Substitutions in an antibody Fv designed against the 2-oxoglutarate carboxylase large subunit

The target was the 2-oxoglutarate carboxylase large subunit from Atribacterota, possibly a single domain of it.

Target sequence: MRKFKVRVNGEEFEVEVSEVNESREDGKIQVEKIKRIPREITPTNAPMQVTTVLRAPMPGRVLSVQVKKGERVSGGHVAIILEAMKMENEIQIENEGIVTQVFVEENDTVDTGDPLLECEENPRDIS

Starting Fv, numbered sequentially along each chain: VH: EVQLLESGGGLVQPGGSLRLSCAVSGISMLYLNMNWVRQAPGKGLEWIGIILPDGSAYYATWAKGRFTISRDNSKNTVYLQMNSLRAEDTAVYYCARQRARRGRNLGKLLWGQGTLVTVSS VL: DIQMTQSPSSVSASVGDRVTITCQSSPSISSNGFSWYQQKPGKAPKLLIYEASTLYSGVPSRFSGSGSGTDFTLTISSLQPEDFATYYCGGFDYSSSPWTFGGGTKVEIK

Predicted starting complex, target first:
């Protein structure tokens, strides 16, 4: 059983799948949905990448964007500096991965929960 | 260093068609409204249309039916398809971006460099 | 549909002069949807002011915006040589015809 965070049309989903080719949730939604297309895998039992959207923890103004699309980052990397209540807040990427999209630029005003960037992360090995 | 780069302009005969592209770099357009605006030589700014993140597009009355806006989020690119072109369509065509927020009038428009379209026989 | 009436259509001024440009919206528009742009010949428009009064990054403080509802004003407190350009107001209202621009004001050297 593997857990994935998947982003579809700007919405983030967390799903558990028991079969690689298809998965649909029925009846119980915890803000998580998956739509899965079967894919060919060679060489090929590589772990699924986890997609995570870093979101603004509070309203504020983006002072700087410290990452670019395609950049490899370590856990704890400062990605965004956000001014809130006249204080600089360092917004960190939690896990090692690759930045796949950047949704904001310097001087953007954001609200709590607004998407800042997207990362593709290696899942932790639980087994 | 967000950039909008329009391309695909040039000389076209009356009655012809042309597809313009606007490549967005430095920011994902997934949460952006993308606009096309034109400016004829020596004239003011004329809004053509807007395409929202969900792909819904809206047009100035004069543009509807001849001009079509589309977006390809996987390529971070927006397009303007222009058909049945006339001499009065000669202009510099700009793409312009703004943040999309449902229920809010966020009138902050940031412009590309423009691409020239000349319609002449 | 929103109409933007910008005045004057041109102004002739000297370096150091105070320049005032007005824009009237019919019907009224939210200040959040109102913005000012500068355009130099052969160049794309550049954002100066958004939300009626908020200065965009890198814009000199001699530029200021004011107004709400139907009447909006751009002021250049002390005109500099690089400010000779055409200025446009713009209004965004997602519930009508999204974007409308004023006719422009050409600021020329006297």
């Amino acid at each position: 059983m593997r857990k994935f965070k998947v982003r579809v049309n700007g919405e983030e989903f967390e799903v558990e799948v028991s079969e690689v080719n298809e998965s649909r949730e029925d009846g119980k939604i915890q803000v998580e949905k998956i739509k899965r297309i079967p894919r060919e895998i060679t060489p090929t039992n590589a772990p699924m990448q986890v997609t995570t959207v870093l979101r603004a923890p509070m309203p504020g103004r983006v002072l700087s964007v410290q990452v670019k699309k395609g950049e490899r980052v370590s856990g704890g990397h400062v990605a965004i500096i956000l001014e809130a209540m006249k204080m600089e807040n360092e917004i960190q990427i939690e896990n090692e991965g690759i930045v796949t999209q950047v949704f904001v630029e310097e001087n953007d005003t954001v609200d709590t929960g607004d998407p800042l960037l997207e990362c593709e992360e290696n899942p932790r090995d639980i087994s | 260093e967000v950039q909008l780069l329009e391309s695909g302009g040039g000389l076209v005969q009356p009655g012809g068609s042309l597809r313009l592209s606007c490549a967005v770099s430095g920011i994902s357009m997934l949460y952006l409204n993308m606009n096309w605006v034109r400016q004829a030589p020596g004239k003011g700014l004329e809004w053509i249309g807007i395409i929202l993140p969900d792909g819904s597009a809206y047009y100035a009355t004069w543009a509807k039916g001849r001009f079509t806006i589309s977006r390809d989020n996987s390529k971070n690119t927006v397009y303007l398809q222009m058909n049945s072109l006339r001499a009065e369509d000669t202009a510099v065509y700009y793409c312009a971006r703004q943040r999309a927020r449902r229920g809010r009038n966020l009138g902050k428009l940031l412009w590309g460099q423009g691409t020239l379209v000349t319609v002449s026989s | 549909d929103i109409q933007m009436t910008q005045s004057p259509s041109s102004v002739s001024a000297s370096v150091g002069d105070r320049v005032t440009i007005t824009c009237q919206s019919s019907p009224s528009i939210s200040s959040n949807g109102f913005s000012w742009y500068q355009q130099k010949p052969g160049k794309a428009p550049k954002l100066l002011i958004y939300e009626a009064s908020t200065l965009y990054s890198g814009v000199p403080s001699r530029f200021s915006g004011s107004g709400s509802g139907t009447d909006f004003t751009l002021t250049i407190s002390s005109l500099q040589p690089e400010d000779f350009a055409t200025y446009y107001c713009g209004g965004f209202d997602y519930s009508s015809s999204p974007w409308t621009f004023g006719g422009g004001t050409k600021v020329e050297i006297k």

All structures and binding effects described here were model predictions, and experiments might show otherwise.

In the first step, heavy-chain Leu30Gly/Tyr31Ile lowered predicted binding. In the starting design, both CDR-H1 residues lay against target Phe103, and Tyr31 also met Pro115. The variant could not be placed reliably on the target. Smaller side chains probably covered this hydrophobic patch less well, and the starting design remained the current lead.

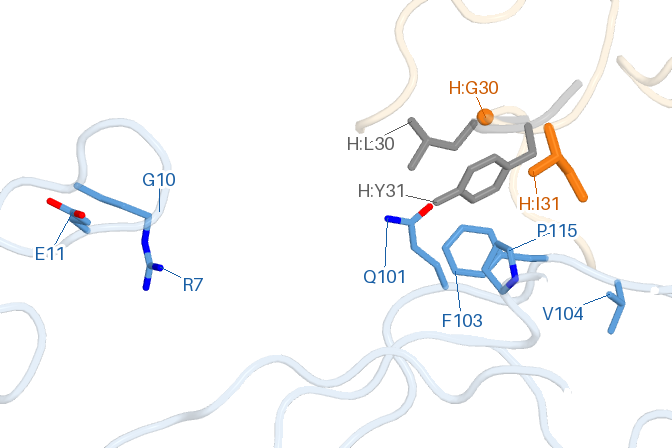
Heavy-chain Leu30Gly/Tyr31Ile near target Phe103 and Pro115, with old side chains in gray, new ones in orange and target residues in blue. Here and below, any dashes link polar atoms that lie close in one sampled model; the text goes by what most predictions agree on, which may be fewer bonds.

Heavy-chain Leu30Ala/Arg97Ser undermined the modelled interaction. Alanine shortened a side chain that had rested on target Phe103, while serine removed the CDR-H3 charge that had paired with target Glu105. No dependable pose emerged, and either loss could have been responsible.

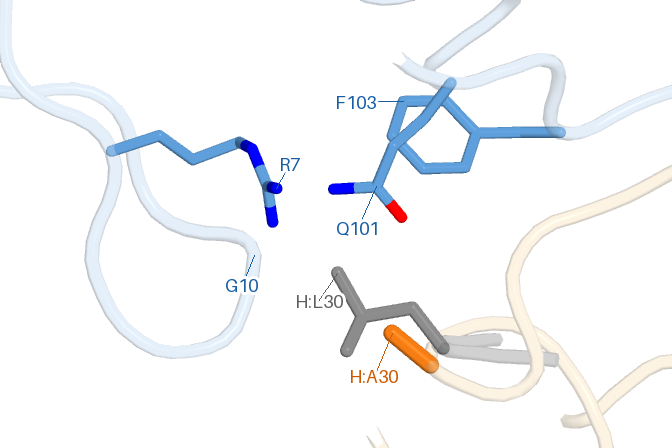
Heavy-chain Leu30Ala, overlaid on the earlier design's pose, near target Gln101 and Phe103.

Heavy-chain Arg101Asn seemed to diminish predicted affinity. This CDR-H3 arginine had formed salt bridges with target Asp111 and Asp114, and without it the binding mode became uncertain. Asparagine can form hydrogen bonds but is short and neutral, suggesting that these loop aspartates required a long, positively charged partner.

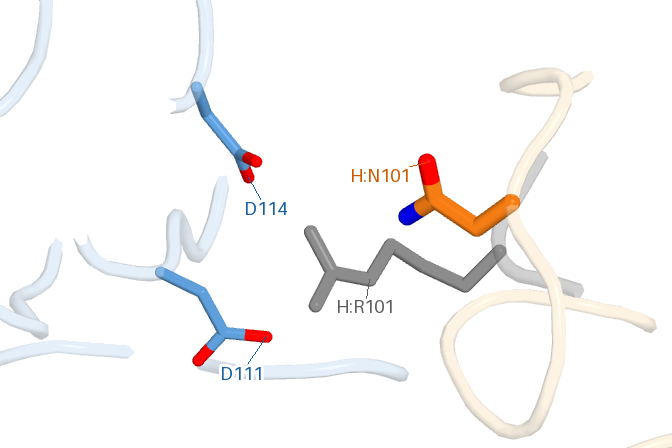
Heavy-chain Arg101Asn with target Asp111 and Asp114.

Predicted affinity for the heavy-chain Tyr31Pro/Ala100Tyr variant went down. Proline removed the aromatic ring lying against target Phe103 and Pro115 and may have constrained CDR-H1. Tyrosine added bulk at a CDR-H3 position that had made no persistent contact. The resulting pose was unreliable, and the two effects could not be separated.

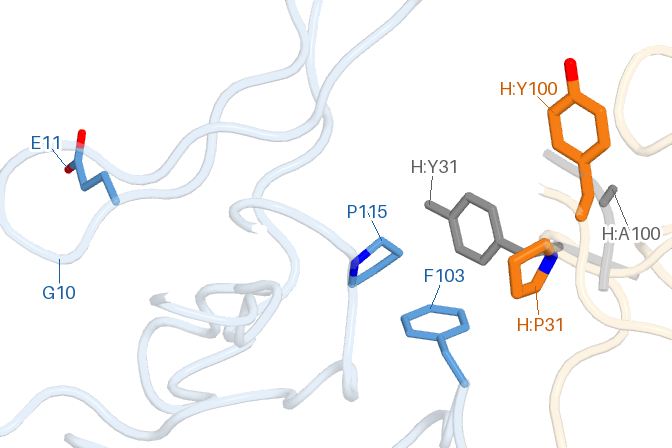
Heavy-chain Tyr31Pro/Ala100Tyr near target Phe103 and Pro115.

For heavy-chain Ser28Ile/Tyr31Met, binding was expected to be weaker than the current lead's. Ser28, in CDR-H1, had hydrogen-bonded to target Gln101, fitted against Gln101 and Phe103, and made a backbone-to-backbone hydrogen bond with Val102. Isoleucine lacked its hydroxyl, and methionine lacked the flat ring of Tyr31. Either might explain why no convincing complex was obtained.

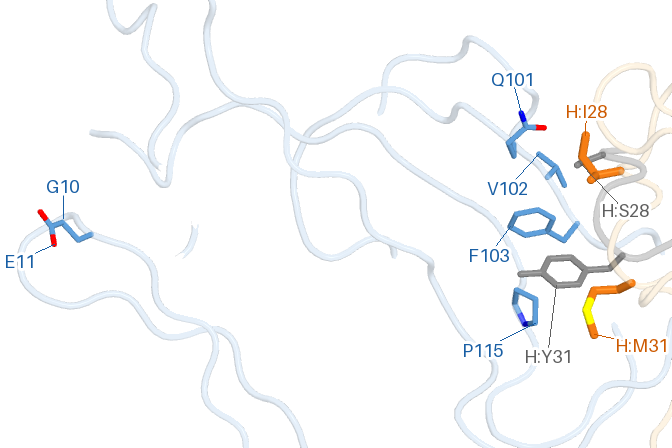
Heavy-chain Ser28Ile/Tyr31Met near target Gln101, Val102, Phe103 and Pro115.

With heavy-chain Ser28Thr and light-chain Tyr50Lys, the Fv was predicted to bind less tightly. Threonine retained the hydroxyl but, like isoleucine, introduced a branch that may have crowded the approach to the target strand. Framework Tyr50 had only grazed target Asn107, yet its replacement could also have contributed. The pose was too uncertain to distinguish these possibilities.

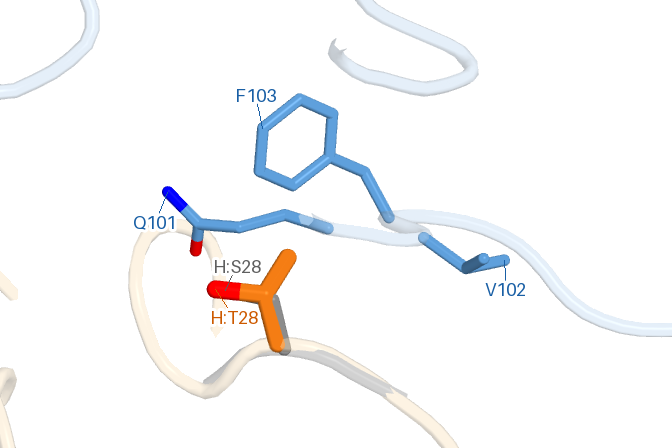
Heavy-chain Ser28Thr, overlaid on the earlier design's pose, beside target Gln101, Val102 and Phe103.

Predicted binding fell with heavy-chain Leu30Arg/Tyr31Thr. A charged side chain and a small polar one replaced the residues covering target Phe103 and Pro115, and no trustworthy pose was found. This was consistent with a need for hydrophobic cover, although neither position had been changed alone. The starting design was still the current lead.

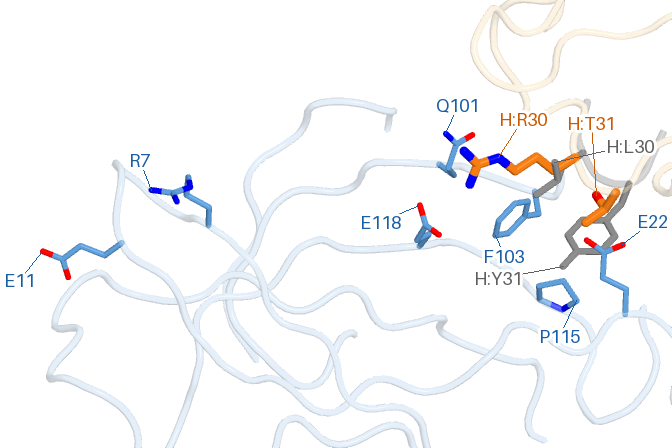
Heavy-chain Leu30Arg/Tyr31Thr near target Gln101, Phe103 and Pro115.

Heavy-chain Leu32Arg greatly reinforced the modelled interaction. Leucine at this CDR-H1 position had made no lasting contact, whereas arginine formed salt bridges with target Glu105 and Asp108 and hydrogen-bonded to the backbone of Phe103. Its long reach and hydrogen-bond-donating guanidinium group evidently suited this cluster of oxygen atoms. Elsewhere, heavy-chain Arg101 settled against target Asp111, while heavy-chain Lys108 and light-chain Tyr50 gained hydrogen bonds to the backbone of target Asn107. This variant became the current lead.

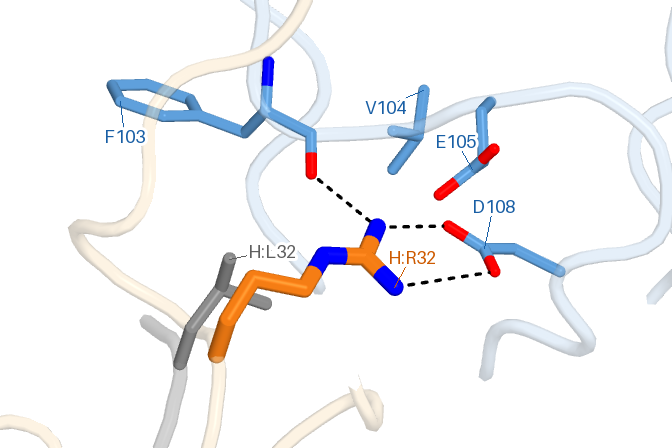
Heavy-chain Leu32Arg with target Phe103, Val104, Glu105 and Asp108.

Light-chain Tyr56Leu seemed to leave predicted affinity intact. Both tyrosine and leucine at this CDR-L2 position rested against target Asn107, suggesting that the contact needed neither an aromatic ring nor a hydroxyl. The substitution was not adopted at this step.

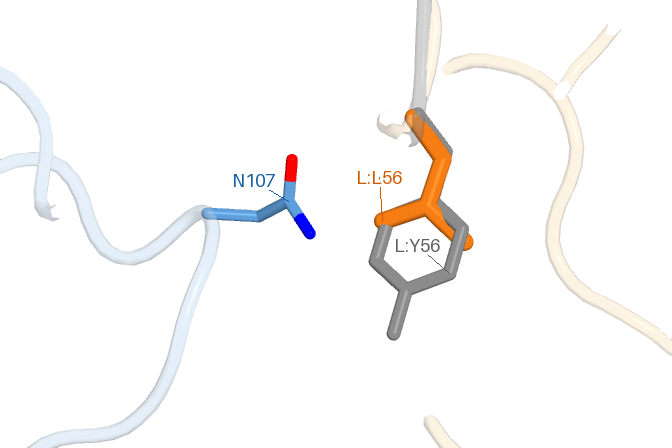
Light-chain Tyr56Leu beside target Asn107.

Predicted affinity for the variant combining heavy-chain Asn105Gly with light-chain Tyr56Leu dropped sharply. Neither asparagine nor glycine at this CDR-H3 position contacted the target consistently, and Leu56 now only brushed target Asn107. Heavy-chain Arg99 and Arg101 lost their packing against target Asp108 and Asp111, respectively, and heavy-chain Arg104 lost its salt bridge to Asp111. Since Tyr56Leu alone had been neutral, the glycine was the likelier cause, perhaps by loosening the loop that presented these arginines. The variant was discarded.

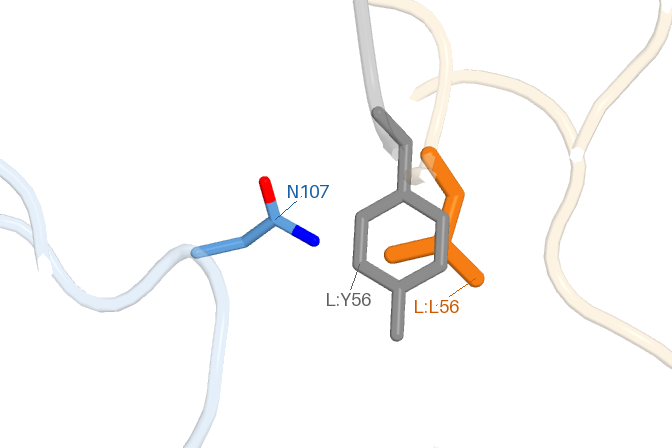
Light-chain Tyr56Leu beside target Asn107, in the variant that also carried heavy-chain Asn105Gly.

For light-chain Asn32Asp, binding was expected to be on par with the current lead's. This CDR-L1 residue made no sustained target contact in either form, so the added negative charge was presumably too remote to matter. The current lead was retained.

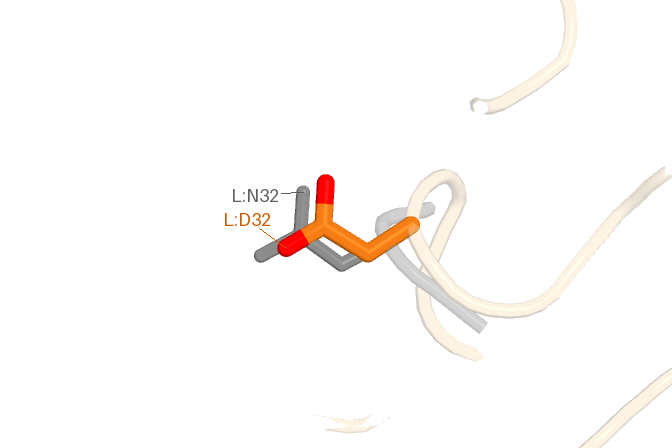
Light-chain Asn32Asp, with no target residue close enough to be drawn.

With heavy-chain Arg32Leu/Asn105Ser, the Fv was predicted to bind far less tightly, and its pose was no longer well defined. Restoring leucine removed the side chain that had engaged target Glu105, Asp108 and the Phe103 backbone. That reversal probably explained much of the decline, although replacing Asn105 may also have disturbed CDR-H3. Neither substitution was kept.

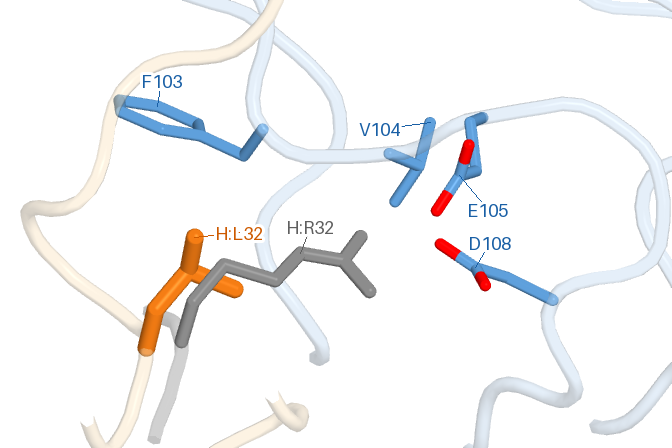
Heavy-chain Arg32Leu with target Phe103, Val104, Glu105 and Asp108.

Predicted binding rose with light-chain Tyr56Leu/Tyr94Asp. Leu56 maintained the contact with target Asn107, while position 94, in CDR-L3, had no stable target contact before or after. Heavy-chain Arg104 and Asn105 came to rest on target Thr109, and Asn105 hydrogen-bonded to its backbone. Meanwhile, heavy-chain Arg101 lost its packing and salt bridge with target Asp111, and light-chain Tyr50 its packing against Asn107. The earlier neutrality of Tyr56Leu pointed to Tyr94Asp, alone or in combination, possibly acting through the position of CDR-H3. Both substitutions entered the current lead.

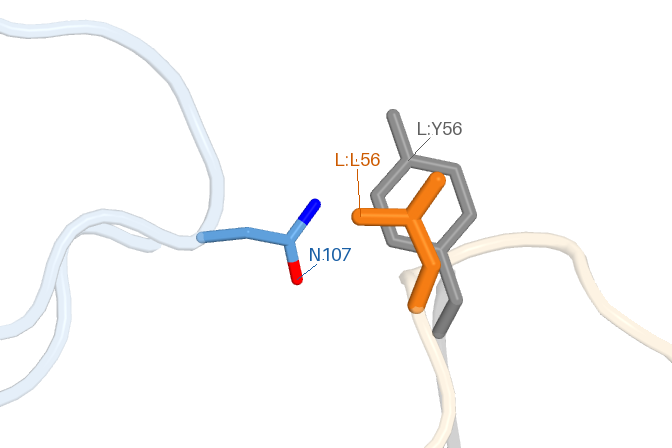
Light-chain Tyr56Leu beside target Asn107, in the variant that also carried light-chain Tyr94Asp.

Heavy-chain Leu106Gly together with light-chain Pro98Arg reinforced the modelled interaction. These positions, in CDR-H3 and CDR-L3, did not engage the target steadily in either form. Heavy-chain Arg101 regained its salt bridge with target Asp111, while heavy-chain Arg104 lost its own, along with its packing on target Thr109. Heavy-chain Asn105 also lost its hydrogen bond to the Thr109 backbone. These exchanges did not clearly explain the gain, and neither substitution could be credited alone. Both were carried forward.

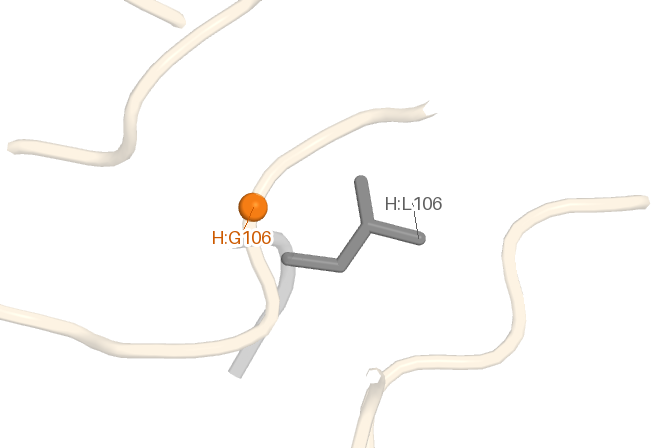
Heavy-chain Leu106Gly, with no target residue close enough to be drawn.

Heavy-chain Arg102Ser with light-chain Asn32Asp seemed to leave predicted affinity unchanged. Neither position held a regular target contact before or after. Unlike its neighbour Arg101, Arg102 had no salt bridge to the target to lose, which probably made its charge dispensable. The current lead was kept.

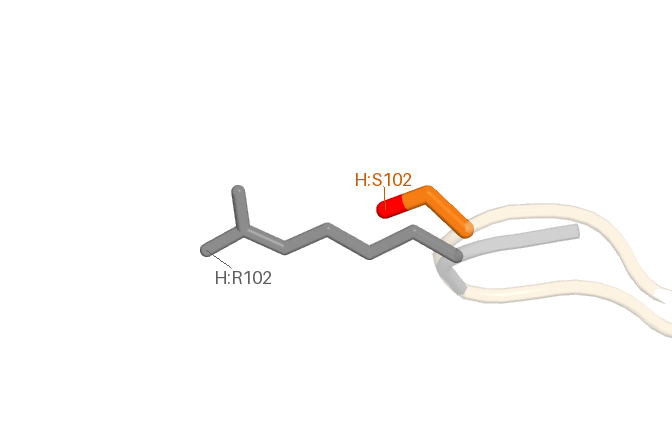
Heavy-chain Arg102Ser, with no target residue close enough to be drawn.

The best design overall carried heavy-chain Leu32Arg/Leu106Gly and light-chain Tyr56Leu/Tyr94Asp/Pro98Arg. Its interface was modelled with confidence, and it was predicted to bind far more strongly than the starting Fv.

Final sequence: VH: EVQLLESGGGLVQPGGSLRLSCAVSGISMLYRNMNWVRQAPGKGLEWIGIILPDGSAYYATWAKGRFTISRDNSKNTVYLQMNSLRAEDTAVYYCARQRARRGRNGGKLLWGQGTLVTVSS VL: DIQMTQSPSSVSASVGDRVTITCQSSPSISSNGFSWYQQKPGKAPKLLIYEASTLLSGVPSRFSGSGSGTDFTLTISSLQPEDFATYYCGGFDDSSSRWTFGGGTKVEIK

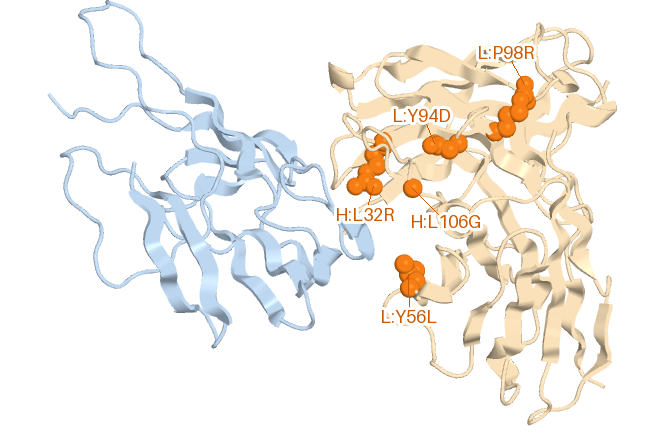
The final complex, with the target in pale blue, the Fv in pale orange and side chains that differ from the start as orange spheres.

Taken together, the predictions favored long, basic side chains placed directly against the target's acidic residues. On the heavy chain, Arg32 engaged target Glu105 and Asp108, supported by Arg97 at Glu105 and Lys108 at Asp108. Arg99 paired with target Asp114 and hydrogen-bonded to the Thr109 backbone, while Arg101 spanned Asp111 and Asp114. Placement appeared to matter more than net charge, since heavy-chain Arg102 could be replaced without predicted cost.

The predictions also favored hydrophobic cover for target Phe103 from heavy-chain Ile27, Leu30 and Tyr31, with a small hydroxyl-bearing Ser28 beside target Gln101 and Val102. The evidence for positions 28, 30 and 31 came only from paired substitutions. On the light chain, Tyr50 and Ser57 supplied hydrogen bonds around target Asn107, and position 56 accepted tyrosine or leucine. The changes to avoid, on these predictions, were all in the heavy chain: removing the charge at Arg32 or Arg101, thinning or charging the cover over target Phe103, branching Ser28, and probably replacing Asn105 with glycine.